An arginine on a strand of the target, a maltose O-acetyltransferase from Planctomycetota, lay where both chains of the starting antibody Fv converged, each offering it an acidic side chain. All structures and binding effects described here were computed, and none was measured.

Target sequence: MTGHRMHKLRRDLWNVAIGHVPSRRVRRAWLKRMLGELADGAFCCMHVQVFDPHNIFLGERSVINASCILDGRGGPLRIAHDVDIGTCSHIWTLEHDPNDATHATRGAGVTIEDHVWIASRVTVLPGVTIGRGAVVAAGAVVTRDVEPLAIVAGAPARPVGRRDNPLTYRLNFRPRFR

Starting Fv: VH: EVQLVQSGPELKKPGASVKVSCKASGYIFTYDEINWVRQAPGQGLEWMGWINANTGEPTYADDFKGRFVFSLDTSVSTAYLQISSLKAEDTAVYYCERYSRGSNWGQGTLVTVSS VL: DIQVTQSPSSLSASVGDRVTITCITSTDILVSMNWYQQKPGKVPKLLISGASRLKPGVPSRFSGSGSGTDFTLTISSLQPEDVATYYCLQDWGDTDTFGQGTKVEIK

The predicted pose of the binder on its target:
Amino acid sequence: MTGHRMHKLRRDLWNVAIGHVPSRRVRRAWLKRMLGELADGAFCCMHVQVFDPHNIFLGERSVINASCILDGRGGPLRIAHDVDIGTCSHIWTLEHDPNDATHATRGAGVTIEDHVWIASRVTVLPGVTIGRGAVVAAGAVVTRDVEPLAIVAGAPARPVGRRDNPLTYRLNFRPRFR
Amino acid sequence: EVQLVQSGPELKKPGASVKVSCKASGYIFTYDEINWVRQAPGQGLEWMGWINANTGEPTYADDFKGRFVFSLDTSVSTAYLQISSLKAEDTAVYYCERYSRGSNWGQGTLVTVSS
Amino acid sequence: DIQVTQSPSSLSASVGDRVTITCITSTDILVSMNWYQQKPGKVPKLLISGASRLKPGVPSRFSGSGSGTDFTLTISSLQPEDVATYYCLQDWGDTDTFGQGTKVEIK
Repeated sequence: MTGHRMHKLRRDLWNVAIGHVPSRRVRRAWLKRMLGELADGAFCCMHVQVFDPHNIFLGERSVINASCILDGRGGPLRIAHDVDIGTCSHIWTLEHDPNDATHATRGAGVTIEDHVWIASRVTVLPGVTIGRGAVVAAGAVVTRDVEPLAIVAGAPARPVGRRDNPLTYRLNFRPRFR
Repeated sequence: EVQLVQSGPELKKPGASVKVSCKASGYIFTYDEINWVRQAPGQGLEWMGWINANTGEPTYADDFKGRFVFSLDTSVSTAYLQISSLKAEDTAVYYCERYSRGSNWGQGTLVTVSS
Repeated sequence: DIQVTQSPSSLSASVGDRVTITCITSTDILVSMNWYQQKPGKVPKLLISGASRLKPGVPSRFSGSGSGTDFTLTISSLQPEDVATYYCLQDWGDTDTFGQGTKVEIK
């Protein structure tokens, strides 16, 4: 089986079955084989869907909470260390031009720097950088870069405050049956 | 392709009003924002404000609170800048701009105010 | 609104020279500074976002630096096609502010 077909098989089995098992150890073992990078202590909770996972890079101790979507199809998705992504959040690297007569795709990578906290039900669009320690409030739609330590909210997301945090924490999230 | 296409040049007398349009295409208009920028002849860029295309809520820079009004028609993906009680100092090129994931500018609309 | 002071207002340099343009803000904006290039008769073009992030397709001779209140755009080796007016734009908070602009010419 070619490397291309092996990657597709691993993604499909994850999205259909393995990503839904309640064992964090089983999910992490599969992620390690499937993602472009899975650093120490990083993991996905249950029901996370991935697209082009070989183009997804997950840094140390970072946590992808339940039912998130991680998309590497349109460019690399790079998630640094100690990033916390809340439930049902979607990170896209591919979209369409709504006015293209062929429904053409366009893509760009996404970079999420360390100590970023993305709350629940956030949508991140292609080509965005979310700066170190930024906070993205629940329900936000991130259409542009987010500066370090900014707290952003709304659709489109705009700064609403500044995070006062030394960013010295290390994530140690170990949920049961997630 | 993302495009912002603005209405043509305007020649006005002091005291008149003008409405500049900015039609967007190539992206989902209502997820985004439109900024307005002024450039008087031979002068620098001045940020006038922005309008949230999702909510219709405008925000104005301090120097542009008053005679300047931003509005939308989402059915045709179009933003508007209306300037009332025109003064000679309002003579400028007016740009619309979308900053999301890059920077896309309209071609500019020259508004000339002369007696 | 946050005030932005850009200097110099104009400069003239030879091809190959290192060019530096500065912007100083009235308050700490972290790294929320952007740099635009406007060639005569053209619309502005975004070169750098977030103080230092070079946009795709922009030549590597352009770089940005700074944080807090002091920001710099550098052209490491000036080329003839770099003749333009350069603007900084702060975008911290709910309103933005352009610097006054720096006109760059070749000797």

Numbering runs sequentially along each chain and follows no antibody scheme. Binder residues are marked heavy or light, and unmarked residues belong to the target. The arginine, Arg158, formed salt bridges with heavy Glu33 and light Asp96. Nearby, heavy Arg101 paired with Glu95, light Arg53 with Asp145 and Glu147, and light Asp28 with Arg162. Each trial was compared with the template, the best design up to that point, which was replaced only when a trial improved on it.

Trial 1 combined heavy Y27W with light G93E. Heavy Tyr27 in CDR-H1 had grazed Pro98, Asn99 and Arg106, and the backbone of light Gly93 in CDR-L3 had hydrogen-bonded to Arg158. The pair was predicted to be strongly deleterious. No reliable pose emerged. A glutamate may not fit the space or backbone shape that glycine allows, but this trial could not separate the two substitutions.

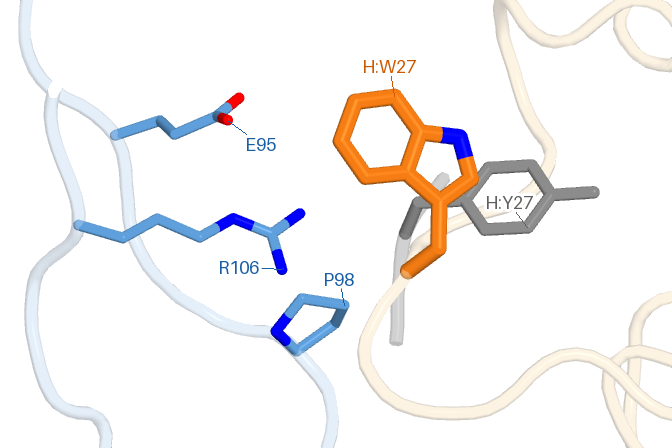
Heavy Y27W near Glu95, Pro98 and Arg106, with the old side chain in gray, the new one in orange and target residues in blue. Each close-up shows one of several predicted models, with close polar atoms joined by dashes; some don't hold up in repeat predictions, and the text doesn't count them.

Trial 2 paired heavy I28T in CDR-H1 with heavy A53T in CDR-H2. Heavy Ile28 had only brushed Pro98, and heavy Ala53 had no consistent partner on the target. The prediction was strongly deleterious, and the Fv could not be placed with confidence. Such sparse original contacts did not explain the result.

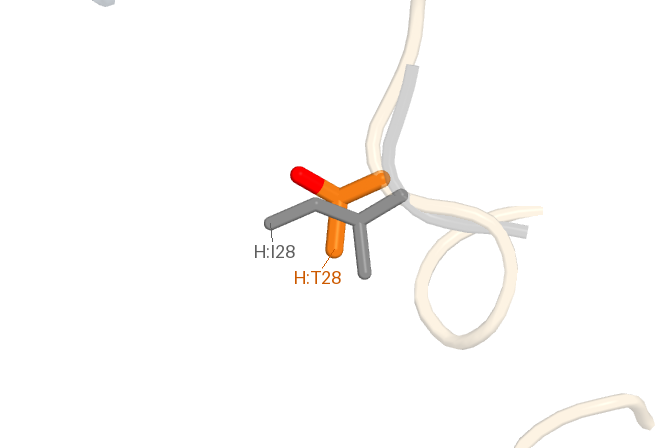
Heavy I28T, with no target residue close enough to be drawn.

In trial 3, light S32Y replaced a CDR-L1 serine that had rested against Glu147. This substitution was predicted to be strongly beneficial, and the variant became the template. The tyrosine hydrogen-bonded to the backbone of Glu147 and packed against Glu147, Ala150 and Pro159. Light Leu30 gained contact with Ala150, light Val31 shifted from Pro148 to Glu147, and heavy Asn52 bonded to the backbone of Ala155. The ring probably covered a nonpolar patch beyond the reach of serine while keeping a capacity for hydrogen bonding.

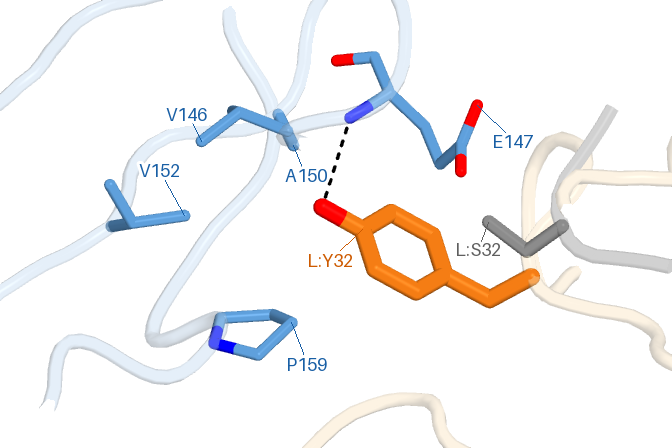
Light S32Y among Val146, Glu147, Ala150, Val152 and Pro159.

Trial 4, heavy Y27F, removed the hydroxyl from the tyrosine that skimmed Pro98, Asn99 and Arg106. Its predicted effect was neutral, and the template stood. The phenylalanine and heavy Phe29 packed on Pro98, and heavy Tyr31 met Val141 and Ala155. However, the backbone hydrogen bonds from heavy Glu1 to Asp97 and from heavy Gly26 to Arg106 disappeared, so gains and losses may have cancelled.

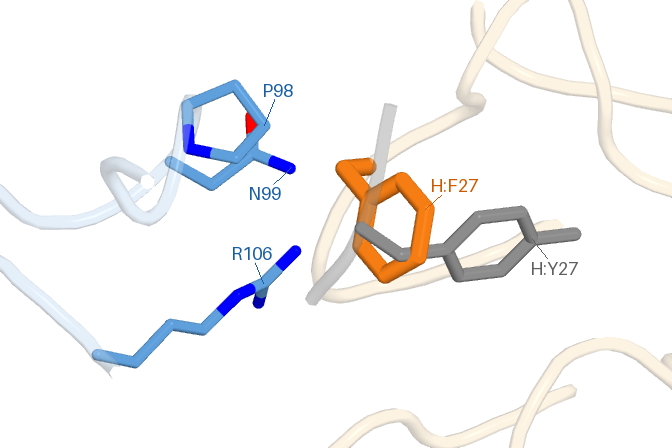
Heavy Y27F beside Pro98, Asn99 and Arg106, with the old binder overlaid on the new pose.

Trial 5 introduced heavy S100G and light Y32S together. Heavy Ser100 in CDR-H3 had hydrogen-bonded to Thr143, while light Tyr32 had bonded to the Glu147 backbone and lain against Glu147, Ala150 and Pro159. A strongly deleterious effect was predicted, with no dependable pose. Removing the ring reversed the gain of trial 3, and glycine may also have loosened CDR-H3, though their shares could not be assigned.

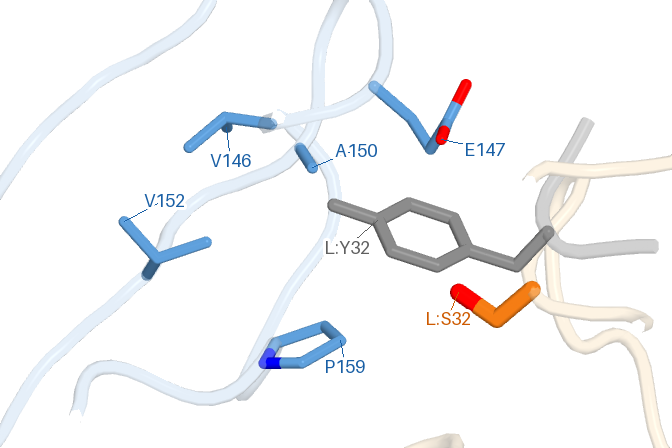
Light Y32S with Val146, Glu147, Ala150, Val152 and Pro159.

Trial 6 made light L30F and light W92L. Light Leu30 in CDR-L1 had packed on Ala150 and Arg162, and light Trp92 in CDR-L3 on Pro159, Gly161 and Arg162. Together they were predicted to be strongly deleterious. The phenylalanine contacted Leu149 and Arg162, but the new leucine found no stable contact. The salt bridge from light Asp28 to Arg162 and the hydrogen bond of light Tyr32 were also lost. Leucine may have been too small to span the strand as the indole had, or phenylalanine may have displaced its neighbors.

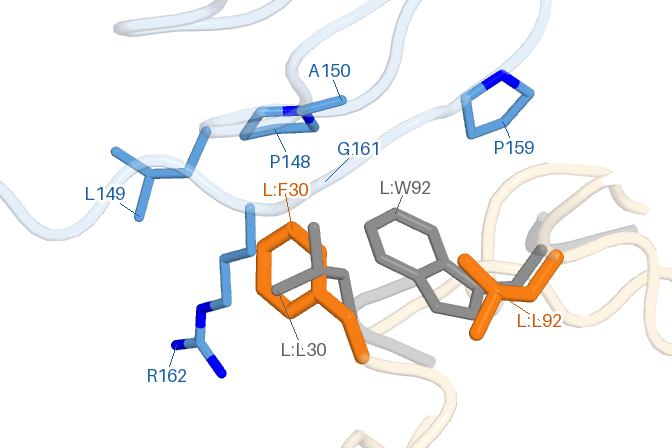
Light L30F and light W92L near Pro148, Leu149, Ala150, Pro159, Gly161 and Arg162.

Trial 7 tested heavy Y27W alone, enlarging the ring that lightly touched Pro98, Asn99 and Arg106. It was predicted to be neutral and was not retained. The tryptophan packed on Pro98 and bonded through its backbone to Asn99. Heavy Tyr31 reached Val141 and Ala155 and heavy Glu33 reached Pro156, while the backbone bonds lost in trial 4 were lost again. This position thus appeared to accept different aromatic rings, making light G93E the likelier cause of the trial 1 result, although the templates differed.

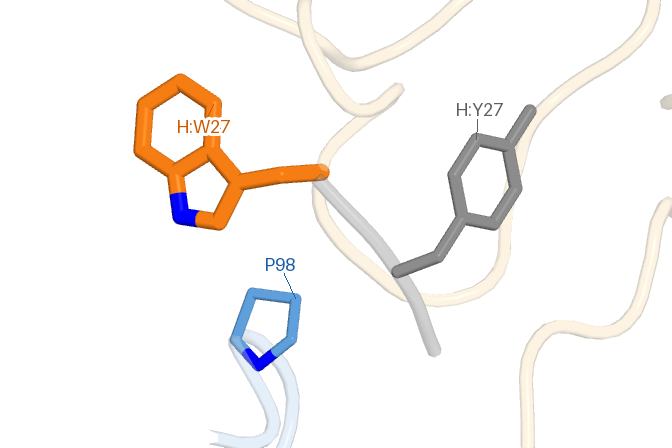
Heavy Y27W beside Pro98, with the old binder overlaid on the new pose.

In trial 8, heavy E33R reversed the charge of a CDR-H1 glutamate that had formed salt bridges with Arg144 and Arg158. The reversal was predicted to be deleterious. The arginine packed against Pro156 and Arg158, but the salt bridges were gone and its positive charge sat close to that of Arg158. Packing apparently could not compensate for exchanging attraction for repulsion.

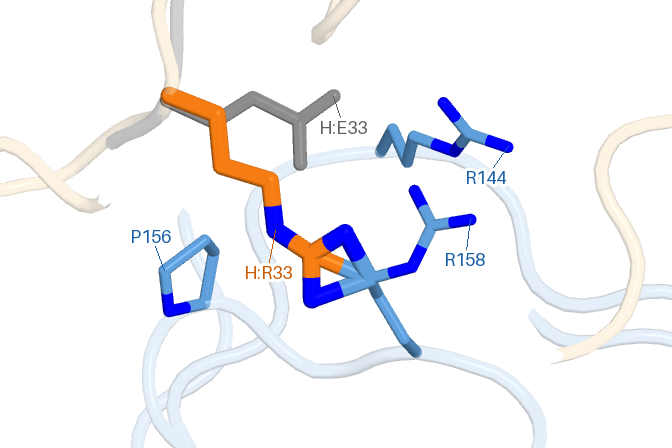
Heavy E33R with Arg144, Pro156 and Arg158.

Trial 9 made light G50Y in CDR-L2, where the glycine had been in marginal contact with Glu147. This proved strongly deleterious in the prediction, which yielded no credible pose. There may have been no room for a ring so near Glu147, already engaged by light Tyr32 and light Arg53.

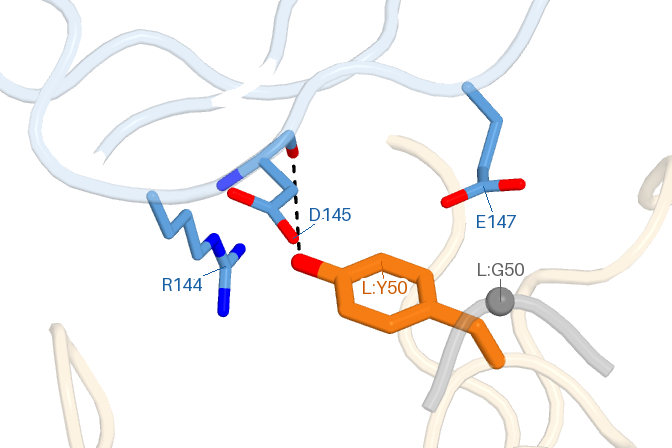
Light G50Y near Arg144, Asp145 and Glu147.

Trial 10, heavy Y31P, replaced a CDR-H1 tyrosine that had only glanced off Thr143 and Pro156. The predicted outcome was neutral, leaving the template unchanged. Proline packed against Val141 and Ala155, which suggested that a compact nonpolar ring served about as well here as a loosely engaged aromatic one.

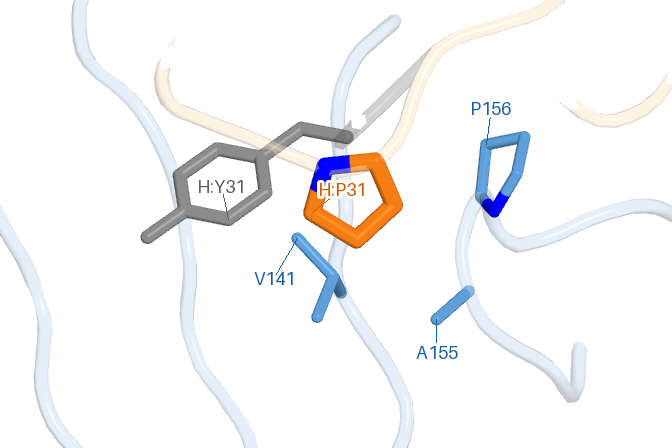
Heavy Y31P with Val141, Ala155 and Pro156.

Trial 11 joined heavy W50L to light V31Y. Heavy Trp50 in CDR-H2 had packed on Arg158, and light Val31 in CDR-L1 on Glu147. The combination was predicted to be beneficial, and both substitutions entered the template. The leucine scarcely reached Arg158, whereas the new tyrosine covered Glu147 and Pro148. Heavy Glu33 now packed on Pro156 and Arg158, and heavy Tyr31 on Leu125. Wider coverage by the tyrosine and more room around Arg158 were both plausible reasons, but neither substitution was tested alone.

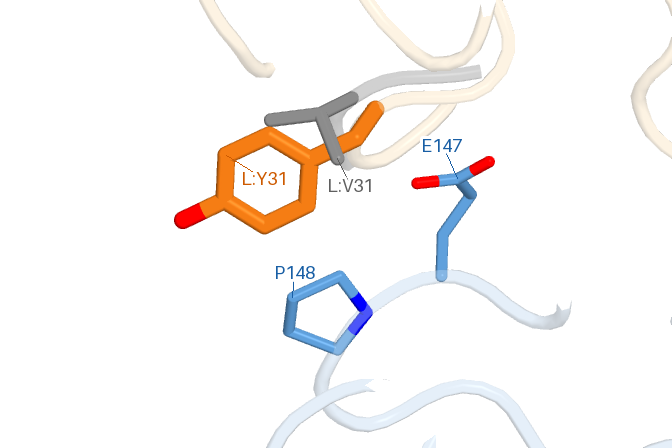
Light V31Y against Glu147 and Pro148.

In trial 12, heavy S100L replaced the CDR-H3 serine, which in this template hydrogen-bonded to the backbone of Thr143. A deleterious effect was predicted. Leucine packed on Thr143 but could not supply the side-chain hydrogen bond. The adjacent heavy Arg101 also lost its packing on Leu125 and Val128 and its bond to the Thr143 backbone, suggesting that the bulkier residue had pushed the loop out of position.

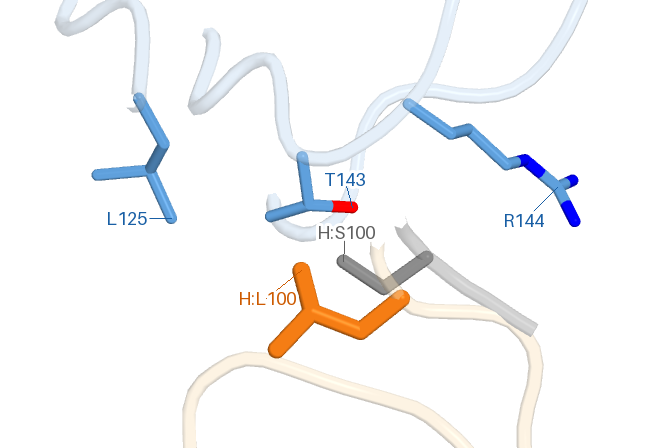
Heavy S100L with Leu125, Thr143 and Arg144.

Trial 13 made heavy N54L in CDR-H2, where the asparagine had hydrogen-bonded to the backbone of Ala155. The substitution was neutral in the prediction and was not carried forward. Leucine kept only slight contact with Ala155, while heavy Asp32 gained a hydrogen bond to Thr143 and light Leu30 packed on Leu149. The original bond either contributed little or was offset by these gains.

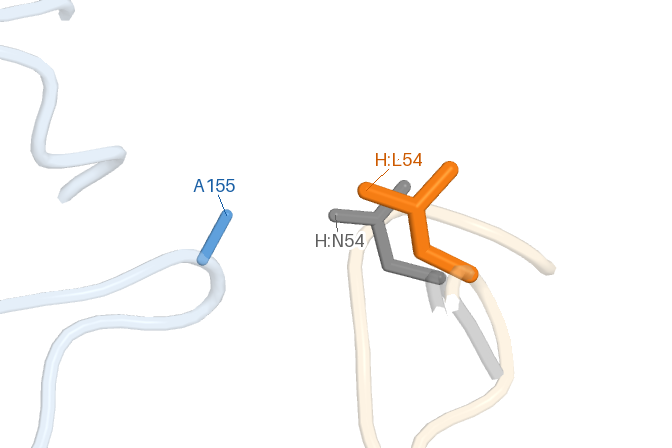
Heavy N54L beside Ala155.

Trial 14 applied light Y32S alone to the tyrosine that bonded to the Glu147 backbone and packed on Glu147, Ala150 and Pro159. It was predicted to be strongly deleterious. Serine made only faint contact with Glu147 and Pro159 and lacked the hydrogen bond. Mirroring trial 3, this supported a major role for the tyrosine and suggested that its removal could have sufficed to explain trial 5.

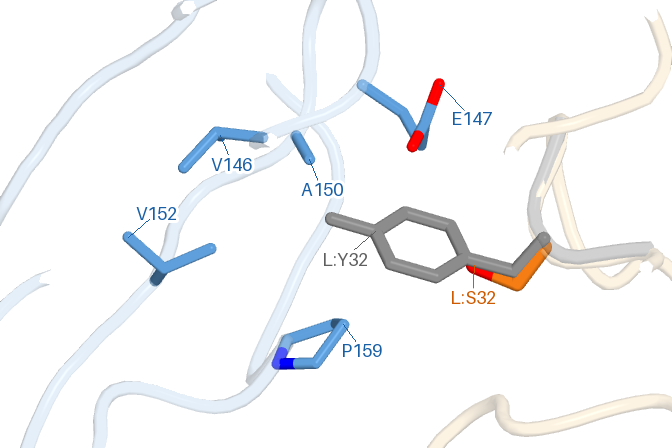
Light Y32S among Val146, Glu147, Ala150, Val152 and Pro159.

Trial 15 combined heavy Y27F with light I29F. Heavy Tyr27 still grazed Pro98, Asn99 and Arg106, and light Ile29 in CDR-L1 had no persistent target contact. For this pair the prediction was strongly deleterious. Heavy Phe27 kept the same slight contacts, and the backbone of light Phe29 bonded to Arg162. Light Tyr31 gained contacts with Leu149 and Arg162, but light Asp28 lost its salt bridge. Heavy Tyr31 left Leu125, and heavy Ser100 traded its bond to the Thr143 backbone for another with that residue. Because heavy Y27F had been neutral on an earlier template, light I29F was the likelier cause, perhaps by reshaping CDR-L1 from within.

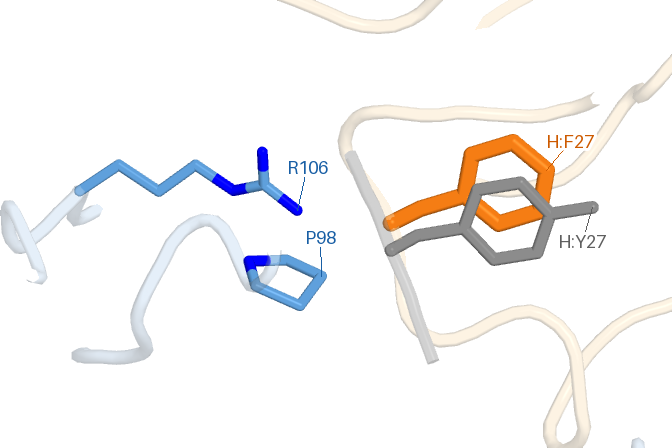
Heavy Y27F near Pro98 and Arg106.

The best design overall came from trial 11 and carried light S32Y, light V31Y and heavy W50L. It was predicted to bind far better than the starting Fv, with a confidently modelled interface.

Final Fv: VH: EVQLVQSGPELKKPGASVKVSCKASGYIFTYDEINWVRQAPGQGLEWMGLINANTGEPTYADDFKGRFVFSLDTSVSTAYLQISSLKAEDTAVYYCERYSRGSNWGQGTLVTVSS VL: DIQVTQSPSSLSASVGDRVTITCITSTDILYYMNWYQQKPGKVPKLLISGASRLKPGVPSRFSGSGSGTDFTLTISSLQPEDVATYYCLQDWGDTDTFGQGTKVEIK

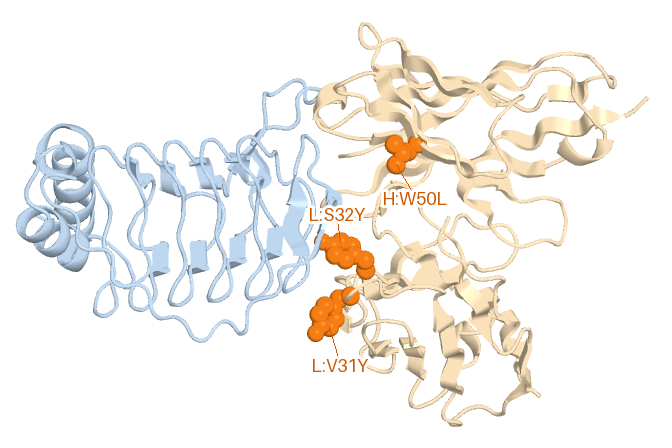
The final complex, with the target in pale blue, the binder in pale orange and side chains that differ from the start as orange spheres.

The predictions most clearly favored tyrosine at light position 32, covering Ala150 and Pro159 and bonding to the Glu147 backbone. They also favored tyrosine at light 31 together with leucine at heavy 50, an acid at heavy 33 facing Arg144 and Arg158, and a small polar serine at heavy 100 beside Thr143. The best model retained heavy Arg101 against Glu95 and the surface from Leu125 to Val128, light Trp92 over Pro159 and Gly161, and the salt bridges of light Asp28, Arg53 and Asp96, though none of these was tested singly. Heavy positions 27, 31 and 54 tolerated the substitutions tried singly, without predicted gain. The predictions disfavored positive charge at heavy 33, bulk at heavy 100 or light 50, and a return to serine at light 32. Less certainly, they argued against replacing light Gly93 or enlarging light Ile29, and against the pairs light L30F with W92L and heavy I28T with A53T.